Q: The target is YukD from Acetatifactor, possibly a single domain of it: MAANKAIITLNLVSMGISHDLEVPLDISANELCAALFQRYMPDRDSDVQQYYLKSERPIALLRGERTLREYGLRDGSVINITR

The starting nanobody, numbered sequentially along its chain, is: QVQLQESGGGLVQAGGSLRLSCAASGNSISTYDVGWYRQAPGKERELVASITSGGSTNYADSVKGRFTISRDNAKNTVYLQMNSLKPEDTAVYYCAAGPPSLSDLPFGIYLRPKYWGQGTQVTVSS

This is the structural model for those sequences.
């Protein structure tokens, strides 16, 4: 049946870096954003820069309380951190 | 690019010991974090032990005190010493290596190692 987790590719477009992540599908898009932005954008300072997660397979803007499963993320999905 | 090859698996009686080796080729893994993972039938793959490029180790609670991970950078090899084996340790064991990682992201997110071995079967009989 559907897995609780997926292996997805994270692209850090501004840095030209790509990592594979194992993500729980039942966390929200907001939780994924918080984890990734804290880890990869720690110097965004107190003036929060607006960063976005944009997925591929399927194409979506990941935000809000919808879960990654509800967005349809799965093994082989791609997410990009963009401004 | 890096290729990883596990060895040392096999059949062993409960209470026994095995030493797994993960030999790397193609490039040095001395700057990489390396982990041993296992997957039992019908279960998800789990991290068993990891060692950073700097030599710091971490272990799953189920194996602490029984398993020891080590690295020998001169031989480009990582080892898993498994003592006091139990039937629940039965699994395919995989070696994996990736860029140095701050791998414990919140909410159960993990950076996945880029390079994986083919796995070696460990079977512990009672």
């Amino acid at each position: 049946m559907a897995a609780n987790k997926a292996i997805i590719t994270l692209n850090l477009v501004s840095m030209g870096i790509s990592h594979d992540l194992e993500v729980p599908l039942d966390i929200s898009a907001n939780e994924l954003c918080a984890a990734l932005f804290q880890r990869y954008m720690p110097d965004r300072d107190s003036d929060v820069q607006q960063y976005y997660l944009k997925s591929e397979r399927p194409i979506a803007l990941l935000r809000g309380e919808r879960t990654l499963r509800e967005y349809g993320l799965r093994d082989g999905s791609v997410i990009n951190i963009t401004r | 690019q890096v290729q990883l090859q596990e060895s040392g698996g096999g059949l062993v009686q409960a209470g026994g010991s095995l030493r797994l080796s993960c030999a790397a080729s193609g490039n040095s893994i001395s700057t990489y974090d390396v982990g041993w993972y296992r997957q039992a039938p019908g279960k998800e793959r789990e991290l068993v032990a990891s060692i950073t490029s700097g030599g710091s180790t971490n272990y799953a609670d189920s194996v602490k005190g029984r398993f020891t991970i080590s690295r020998d950078n001169a031989k480009n090899t990582v080892y898993l010493q498994m003592n006091s084996l139990k039937p629940e340790d039965t699994a395919v064991y995989y070696c994996a290596a990736g860029p140095p990682s701050l791998s414990d992201l919140p909410f159960g997110i993990y950076l996945r190692p880029k390079y994986w071995g083919q796995g070696t079967q460990v079977t512990v009989s009672s």

A: All structures and binding effects here are computed predictions that experiments would have to confirm.

Q: What happens with tryptophan in place of both Phe107 and Tyr110 in the nanobody's CDR3 loop?

A: The variant is predicted to bind worse, with no reliable pose. Originally, Phe107 rests against target Ile27, Glu31 and Ala35, while Tyr110 forms a backbone hydrogen bond with target Glu22. The larger rings may not fit.

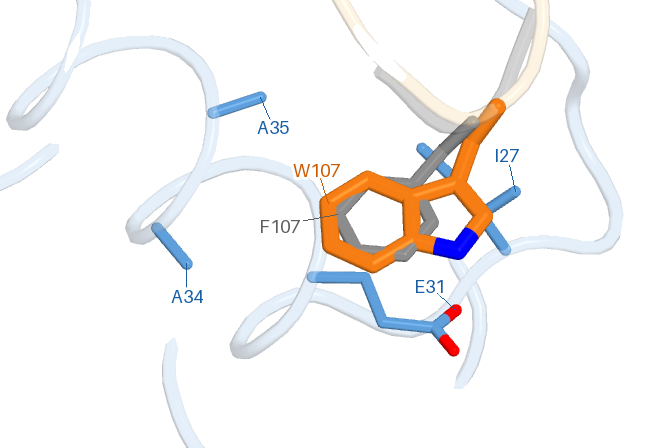
Tryptophan in place of Phe107 near target Ile27, Glu31 and Ala35, with old side chains gray, new ones orange and target residues blue. The close-ups each come from a single predicted structure, whose polar contacts are dashed; the discussion ignores those that don't recur across predictions.

Q: What about valine in place of Phe107, arginine in place of Ile109 and threonine in place of Leu111?

A: Predicted binding is worse, and the pose uncertain. Ile109 had touched target Val23, Ile27 and Leu32, and Leu111 target His19 and Leu21. These largely greasy surfaces may disfavor charged or polar replacements.

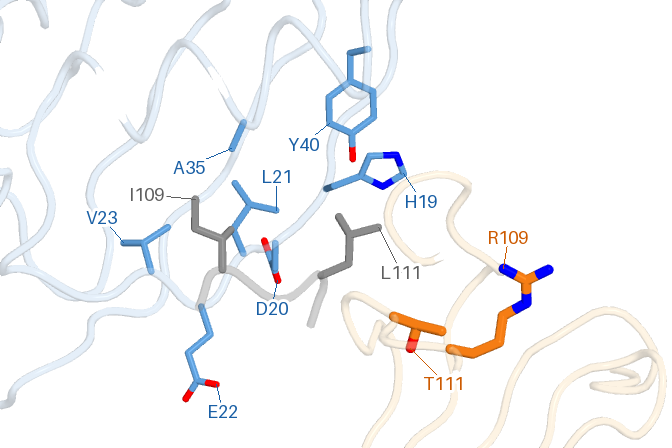
Arginine in place of Ile109 and threonine in place of Leu111, overlaid on the earlier pose near target Leu21 and Val23.

Q: And valine in place of Ile109, phenylalanine in place of Leu111 and alanine in place of Lys114?

A: This is predicted to bind worse, and no dependable pose emerges. Lys114 only grazed target Ser18. Phenylalanine might crowd target His19 and Leu21, though no mutation is isolated.

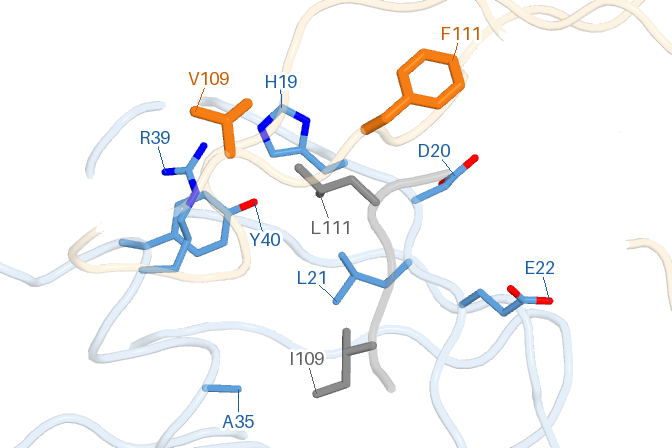
Valine in place of Ile109 and phenylalanine in place of Leu111, overlaid on the earlier pose near target His19 and Leu21.

Q: How about valine in place of Ile109, serine in place of Tyr110 and isoleucine in place of Arg112?

A: The variant is predicted to bind better and becomes the running best. Ile112 keeps arginine's packing on target Ile7 and Asp20 and its backbone bond to Asp20, and adds Leu21 and Glu22. Branched isoleucine plausibly suits lying along this target strand. Ser110 preserves the backbone bond to target Glu22, while Val109 retains only target Val23.

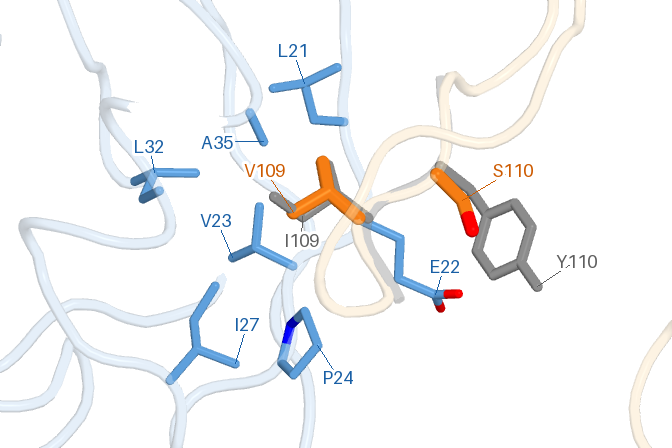
Valine in place of Ile109 and serine in place of Tyr110, near target Glu22 and Val23.

Q: From there, what about asparagine in place of Ser110, serine in place of Leu111 and leucine in place of Ile112?

A: Predicted binding is far worse, with no trustworthy pose. This whole stretch lay along the target strand, and serine may be too small and polar to cover target Leu21.

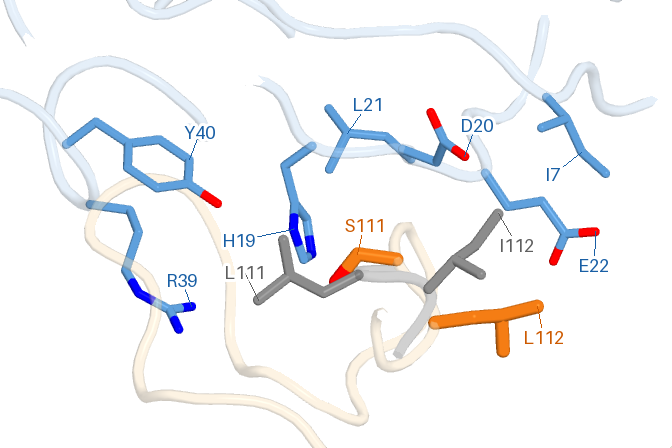
Serine in place of Leu111 and leucine in place of Ile112, overlaid on the earlier pose near target Asp20 and Leu21.

Q: And lysine in place of Ser110, with valine in place of Leu111?

A: This pair is predicted to bind far better, giving a new running best. Val111 leaves target His19 but keeps Leu21, which the nanobody's Val109 now also touches. Lys110 retains the backbone bond to target Glu22 despite nearing the like-charged target Lys5, and nanobody Asp104 gains a backbone hydrogen bond to target Arg39. Valine's preference for extended backbones may help, but the mutations share the credit.

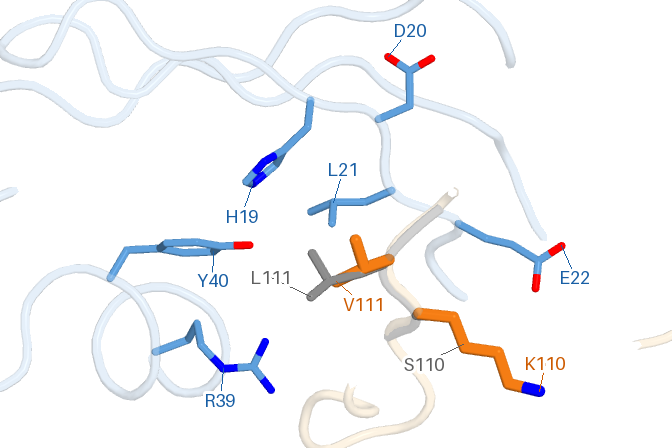
Lysine in place of Ser110 and valine in place of Leu111, near target Leu21 and Glu22.

Q: What do methionine in place of Leu105 and tyrosine in place of Phe107 do?

A: Predicted binding is about the same, so neither is kept. Met105 extends leucine's contact with target Arg39 to the helix residues Ala35 and Leu36, and Tyr107 stays on target Ile27 and Glu31. Nanobody Val109 loses target Leu21 and Val23, perhaps cancelling the gain.

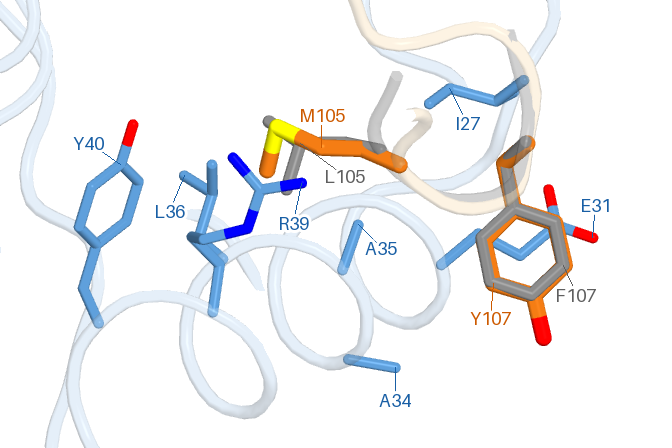
Methionine in place of Leu105 and tyrosine in place of Phe107, near target Ile27, Ala35 and Arg39.

Q: What about alanine in place of Pro99, valine in place of Ile112 and arginine in place of Lys114?

A: The variant is predicted to bind worse. Ala99 still touches target His19, and Arg114, where lysine had no steady partner, hydrogen-bonds to target Ser18 and forms a salt bridge with Asp20. The shorter Val112 loses target Ile7 and Glu22, which may outweigh those additions.

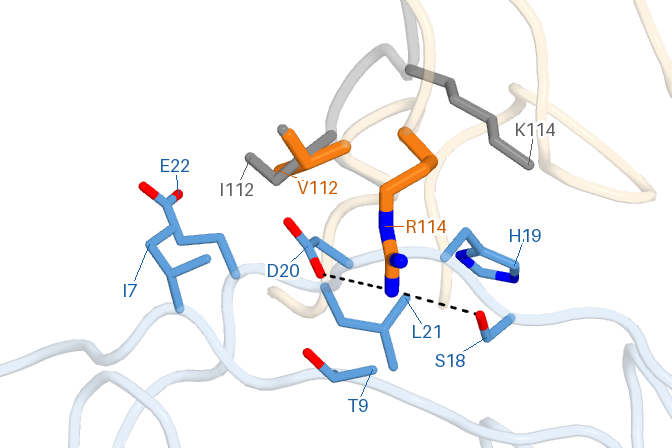
Valine in place of Ile112 and arginine in place of Lys114, near target Ile7, Ser18 and Asp20.

Q: And asparagine in place of Gly108, with leucine in place of Ile112?

A: Binding is predicted to be worse. Leu112 keeps isoleucine's partners, and Asn108, like glycine, only brushes target Glu22 and Pro24. Elsewhere, nanobody Val111 takes over target His19 from Pro99, and Ser103 and Asp104 lose their backbone bonds to target Arg39, suggesting a shifted loop.

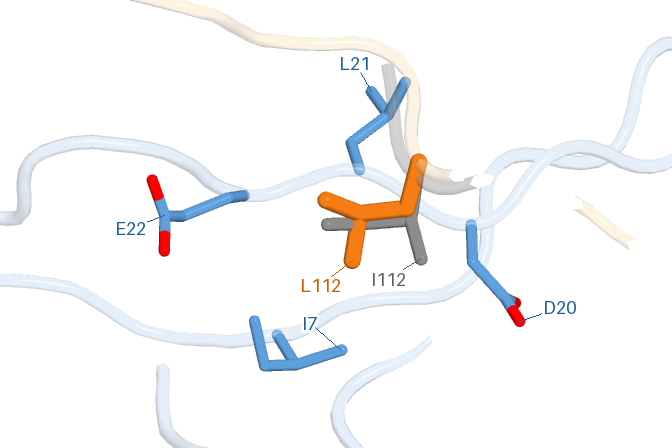
Leucine in place of Ile112, near target Ile7, Asp20 and Glu22.

Q: How do asparagine in place of Asp104 and arginine in place of Lys110 fare?

A: They are predicted to bind worse. Arg110 adds a salt bridge with target Glu22 and remains near target Lys5, but Asn104 and nanobody Ser103 lose the backbone bonds to target Arg39. The new charge pair apparently fails to compensate.

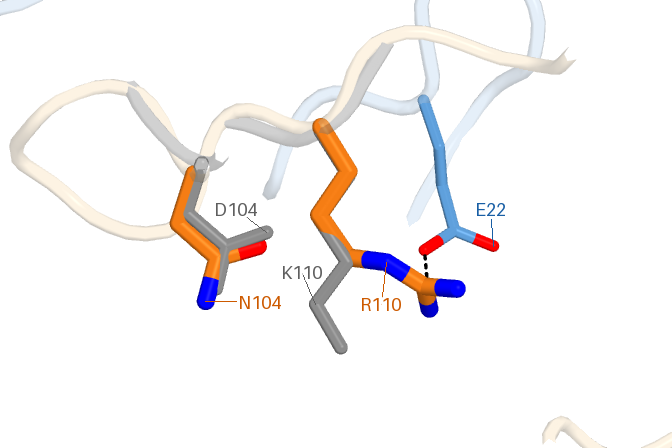
Arginine in place of Lys110 and asparagine in place of Asp104, with target Glu22.

Q: What about asparagine in place of Ser103, phenylalanine in place of Leu105 and glycine in place of Val109?

A: The prediction is far worse binding, without a credible pose. Ser103 and Leu105 had engaged target Arg39. Glycine removes the side chain that met target Leu21 and Val23, and may also loosen the loop.

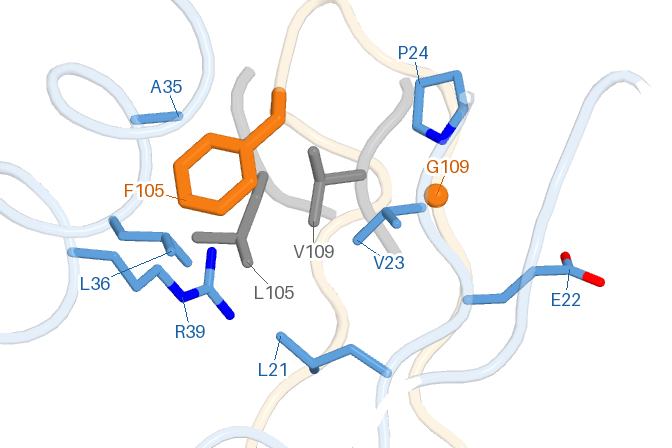
Phenylalanine in place of Leu105 and glycine in place of Val109, near target Val23 and Arg39.

Q: And alanine in place of Leu105, with tyrosine in place of Phe107?

A: This is predicted to bind worse. Tyr107 keeps target Ile27 and Glu31, but Ala105 loses target Arg39. Nanobody Ser101 gains a backbone bond to that arginine, and Val109 trades target Leu21 for Ala35. The same tyrosine with Met105 was neutral, so alanine seems the costly part.

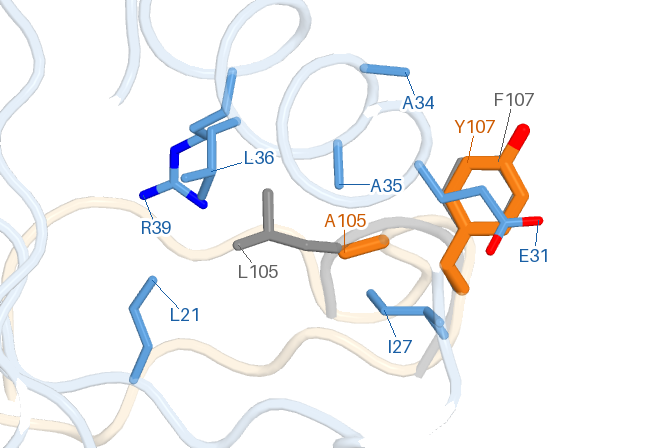
Alanine in place of Leu105 and tyrosine in place of Phe107, near target Ile27, Glu31 and Arg39.

Q: What follows from histidine in place of Ser103 and valine in place of Ile112?

A: Predicted binding is worse. His103 gives up serine's backbone bond to target Arg39, although nanobody Ser101 gains a hydrogen bond there, and Pro100 replaces Pro99 against target His19. Val112 again falls short of target Ile7, a plausible cost.

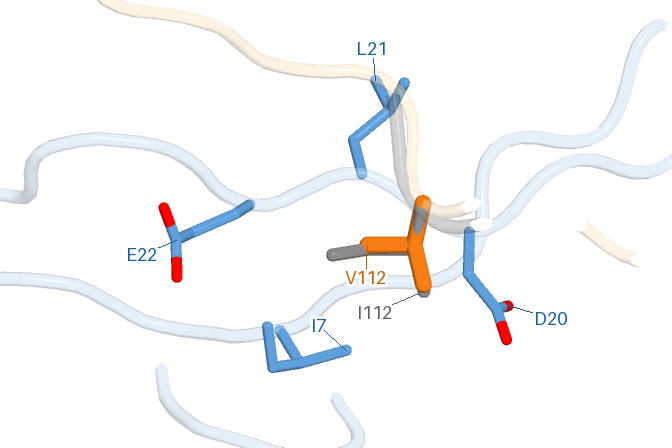
Valine in place of Ile112, near target Ile7, Asp20 and Leu21.

Q: How about tyrosine in place of Ser101, asparagine in place of Asp104 and histidine in place of Phe107?

A: The variant is predicted to bind better and takes over as the running best. Where serine hardly reached target Arg39, Tyr101 lies against it and makes a backbone hydrogen bond; nanobody Ser103 adds another hydrogen bond. Asn104 keeps its backbone bond to that arginine, and His107 keeps target Ile27 and Glu31. Aromatic rings pair well with arginine, which may contribute.

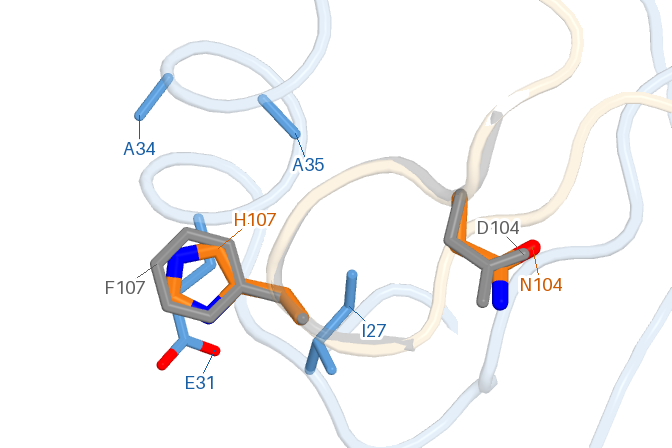
Histidine in place of Phe107 and asparagine in place of Asp104, with target Ile27, Glu31 and Ala35.

Q: What about asparagine in place of Lys110 and methionine in place of Ile112?

A: These are predicted to bind far worse. Both keep their backbone bonds, and Asn110 adds a hydrogen bond to target Glu22, but Met112 loses target Ile7. The nanobody's framework Glu44 loses its salt bridge with target Lys5, and Tyr101 and Ser103 their backbone bonds to target Arg39, suggesting a wider disturbance.

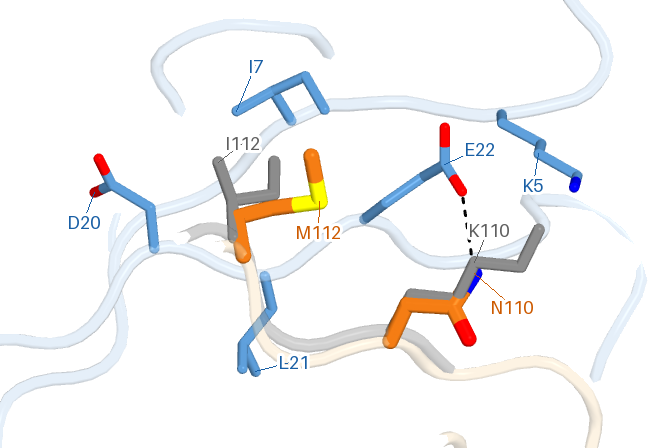
Asparagine in place of Lys110 and methionine in place of Ile112, near target Lys5, Ile7 and Glu22.

Q: And glycine in place of Asn104, with arginine in place of Pro106?

A: Predicted binding is essentially unchanged, and the running best stays. Arg106 touches target Ala35 as proline did, while Gly104 lets go of target Arg39. The Glu44 salt bridge and the Tyr101 and Ser103 backbone bonds vanish here too, so those losses alone hardly explain the previous large drop.

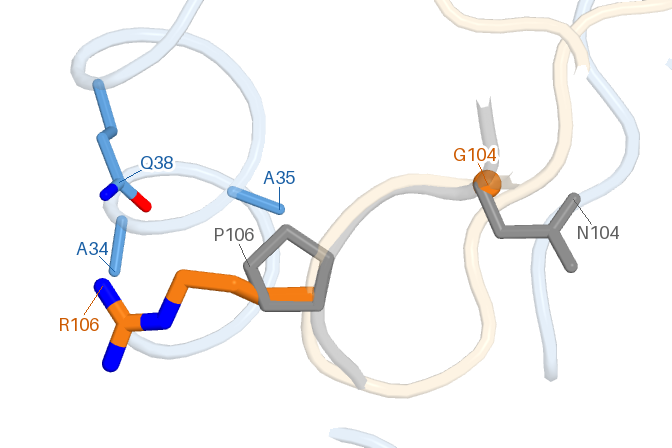
Glycine in place of Asn104 and arginine in place of Pro106, near target Ala35 and Gln38.

Q: What happens with tyrosine in place of Val109 and histidine in place of Lys110?

A: Far worse binding is predicted, and the placement is unreliable. Val109 had fitted against target Leu21 and Val23, beside Lys110's backbone bond to target Glu22. A tyrosine ring may be too bulky there.

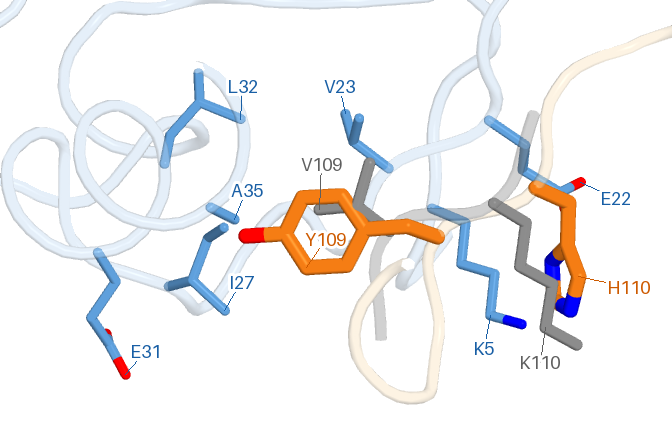
Tyrosine in place of Val109 and histidine in place of Lys110, near target Glu22, Val23 and Leu32.

Q: How about glutamate in place of Leu105 and valine in place of Pro106?

A: This variant is predicted to bind better, and both mutations enter the running best. Val106 keeps target Ala35, while Glu105 abandons leucine's contacts with target Ala35 and Arg39. Nanobody Pro100 and Asn104 gain contacts with that arginine as Ser103 releases it and Tyr101 stops packing against it; Val109 reaches target Ala35. Replacing rigid proline may let the loop resettle, but the contacts offer no clear explanation.

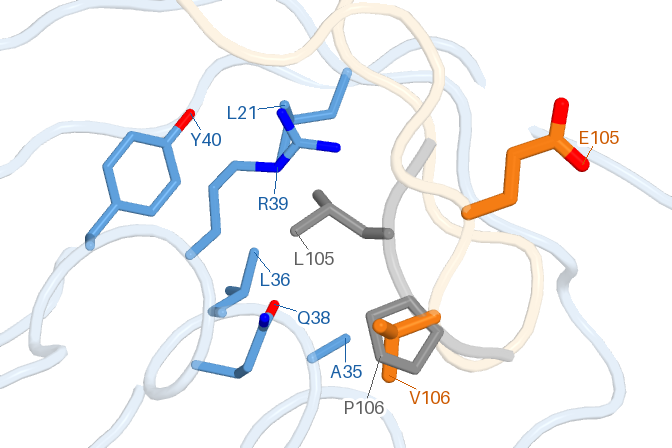
Glutamate in place of Leu105 and valine in place of Pro106, near target Ala35 and Arg39.

Q: And leucine in place of Pro99, with phenylalanine in place of both Val109 and Ile112?

A: The variant is predicted to bind far worse, with no convincing pose. Pro99 had touched target His19, Val109 target Val23 and Ala35, and Ile112 the target strands around Ile7 and Asp20. Larger side chains may overfill these spots.

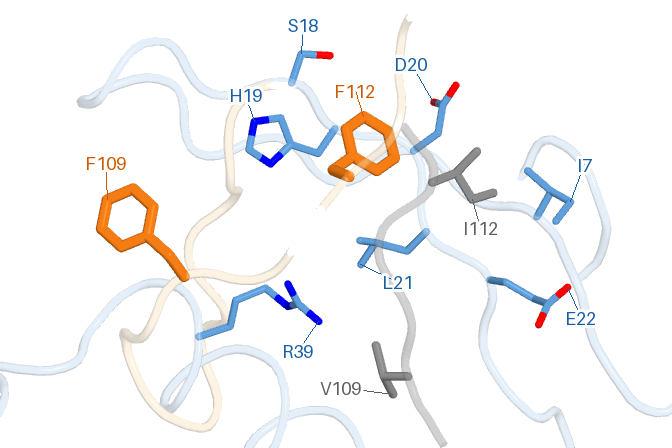
Phenylalanine in place of both Val109 and Ile112, overlaid on the earlier pose near target Ile7, Asp20 and Leu21.

Q: Which design is best overall?

A: The variant that introduced Glu105 and Val106, which also carries Tyr101, Asn104, His107, Val109, Lys110, Val111 and Ile112. It has a confidently modelled interface and is predicted to bind far better than the start: QVQLQESGGGLVQAGGSLRLSCAASGNSISTYDVGWYRQAPGKERELVASITSGGSTNYADSVKGRFTISRDNAKNTVYLQMNSLKPEDTAVYYCAAGPPYLSNEVHGVKVIPKYWGQGTQVTVSS

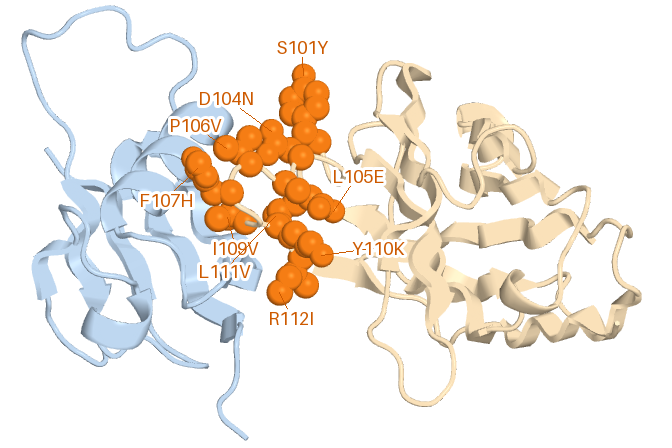
The final complex, with the target pale blue, the nanobody pale orange and side chains that differ from the start as orange spheres.

Q: What does this target want from a binder?

A: The predictions favor a CDR3 that runs along the target strand, with backbone bonds from Lys110 to target Glu22 and from Ile112 to target Asp20. Compact, branched hydrophobic side chains suit this stretch: Val109 against target Val23 and Ala35, Val111 against Leu21, and Ile112 reaching Ile7.

On the target helix, the nanobody's Val106 and His107 cover Ala35 and Glu31, while Pro100, Tyr101 and Asn104 hold Arg39 through backbone hydrogen bonds. Position 105 need not touch the target.

The predictions discourage aromatic rings, arginine or glycine at 109, serine, threonine or phenylalanine at 111, and replacing Ile112 or Lys110, and extra salt bridges do not guarantee a gain. Because these mutations came in combinations, each single-position preference remains an inference.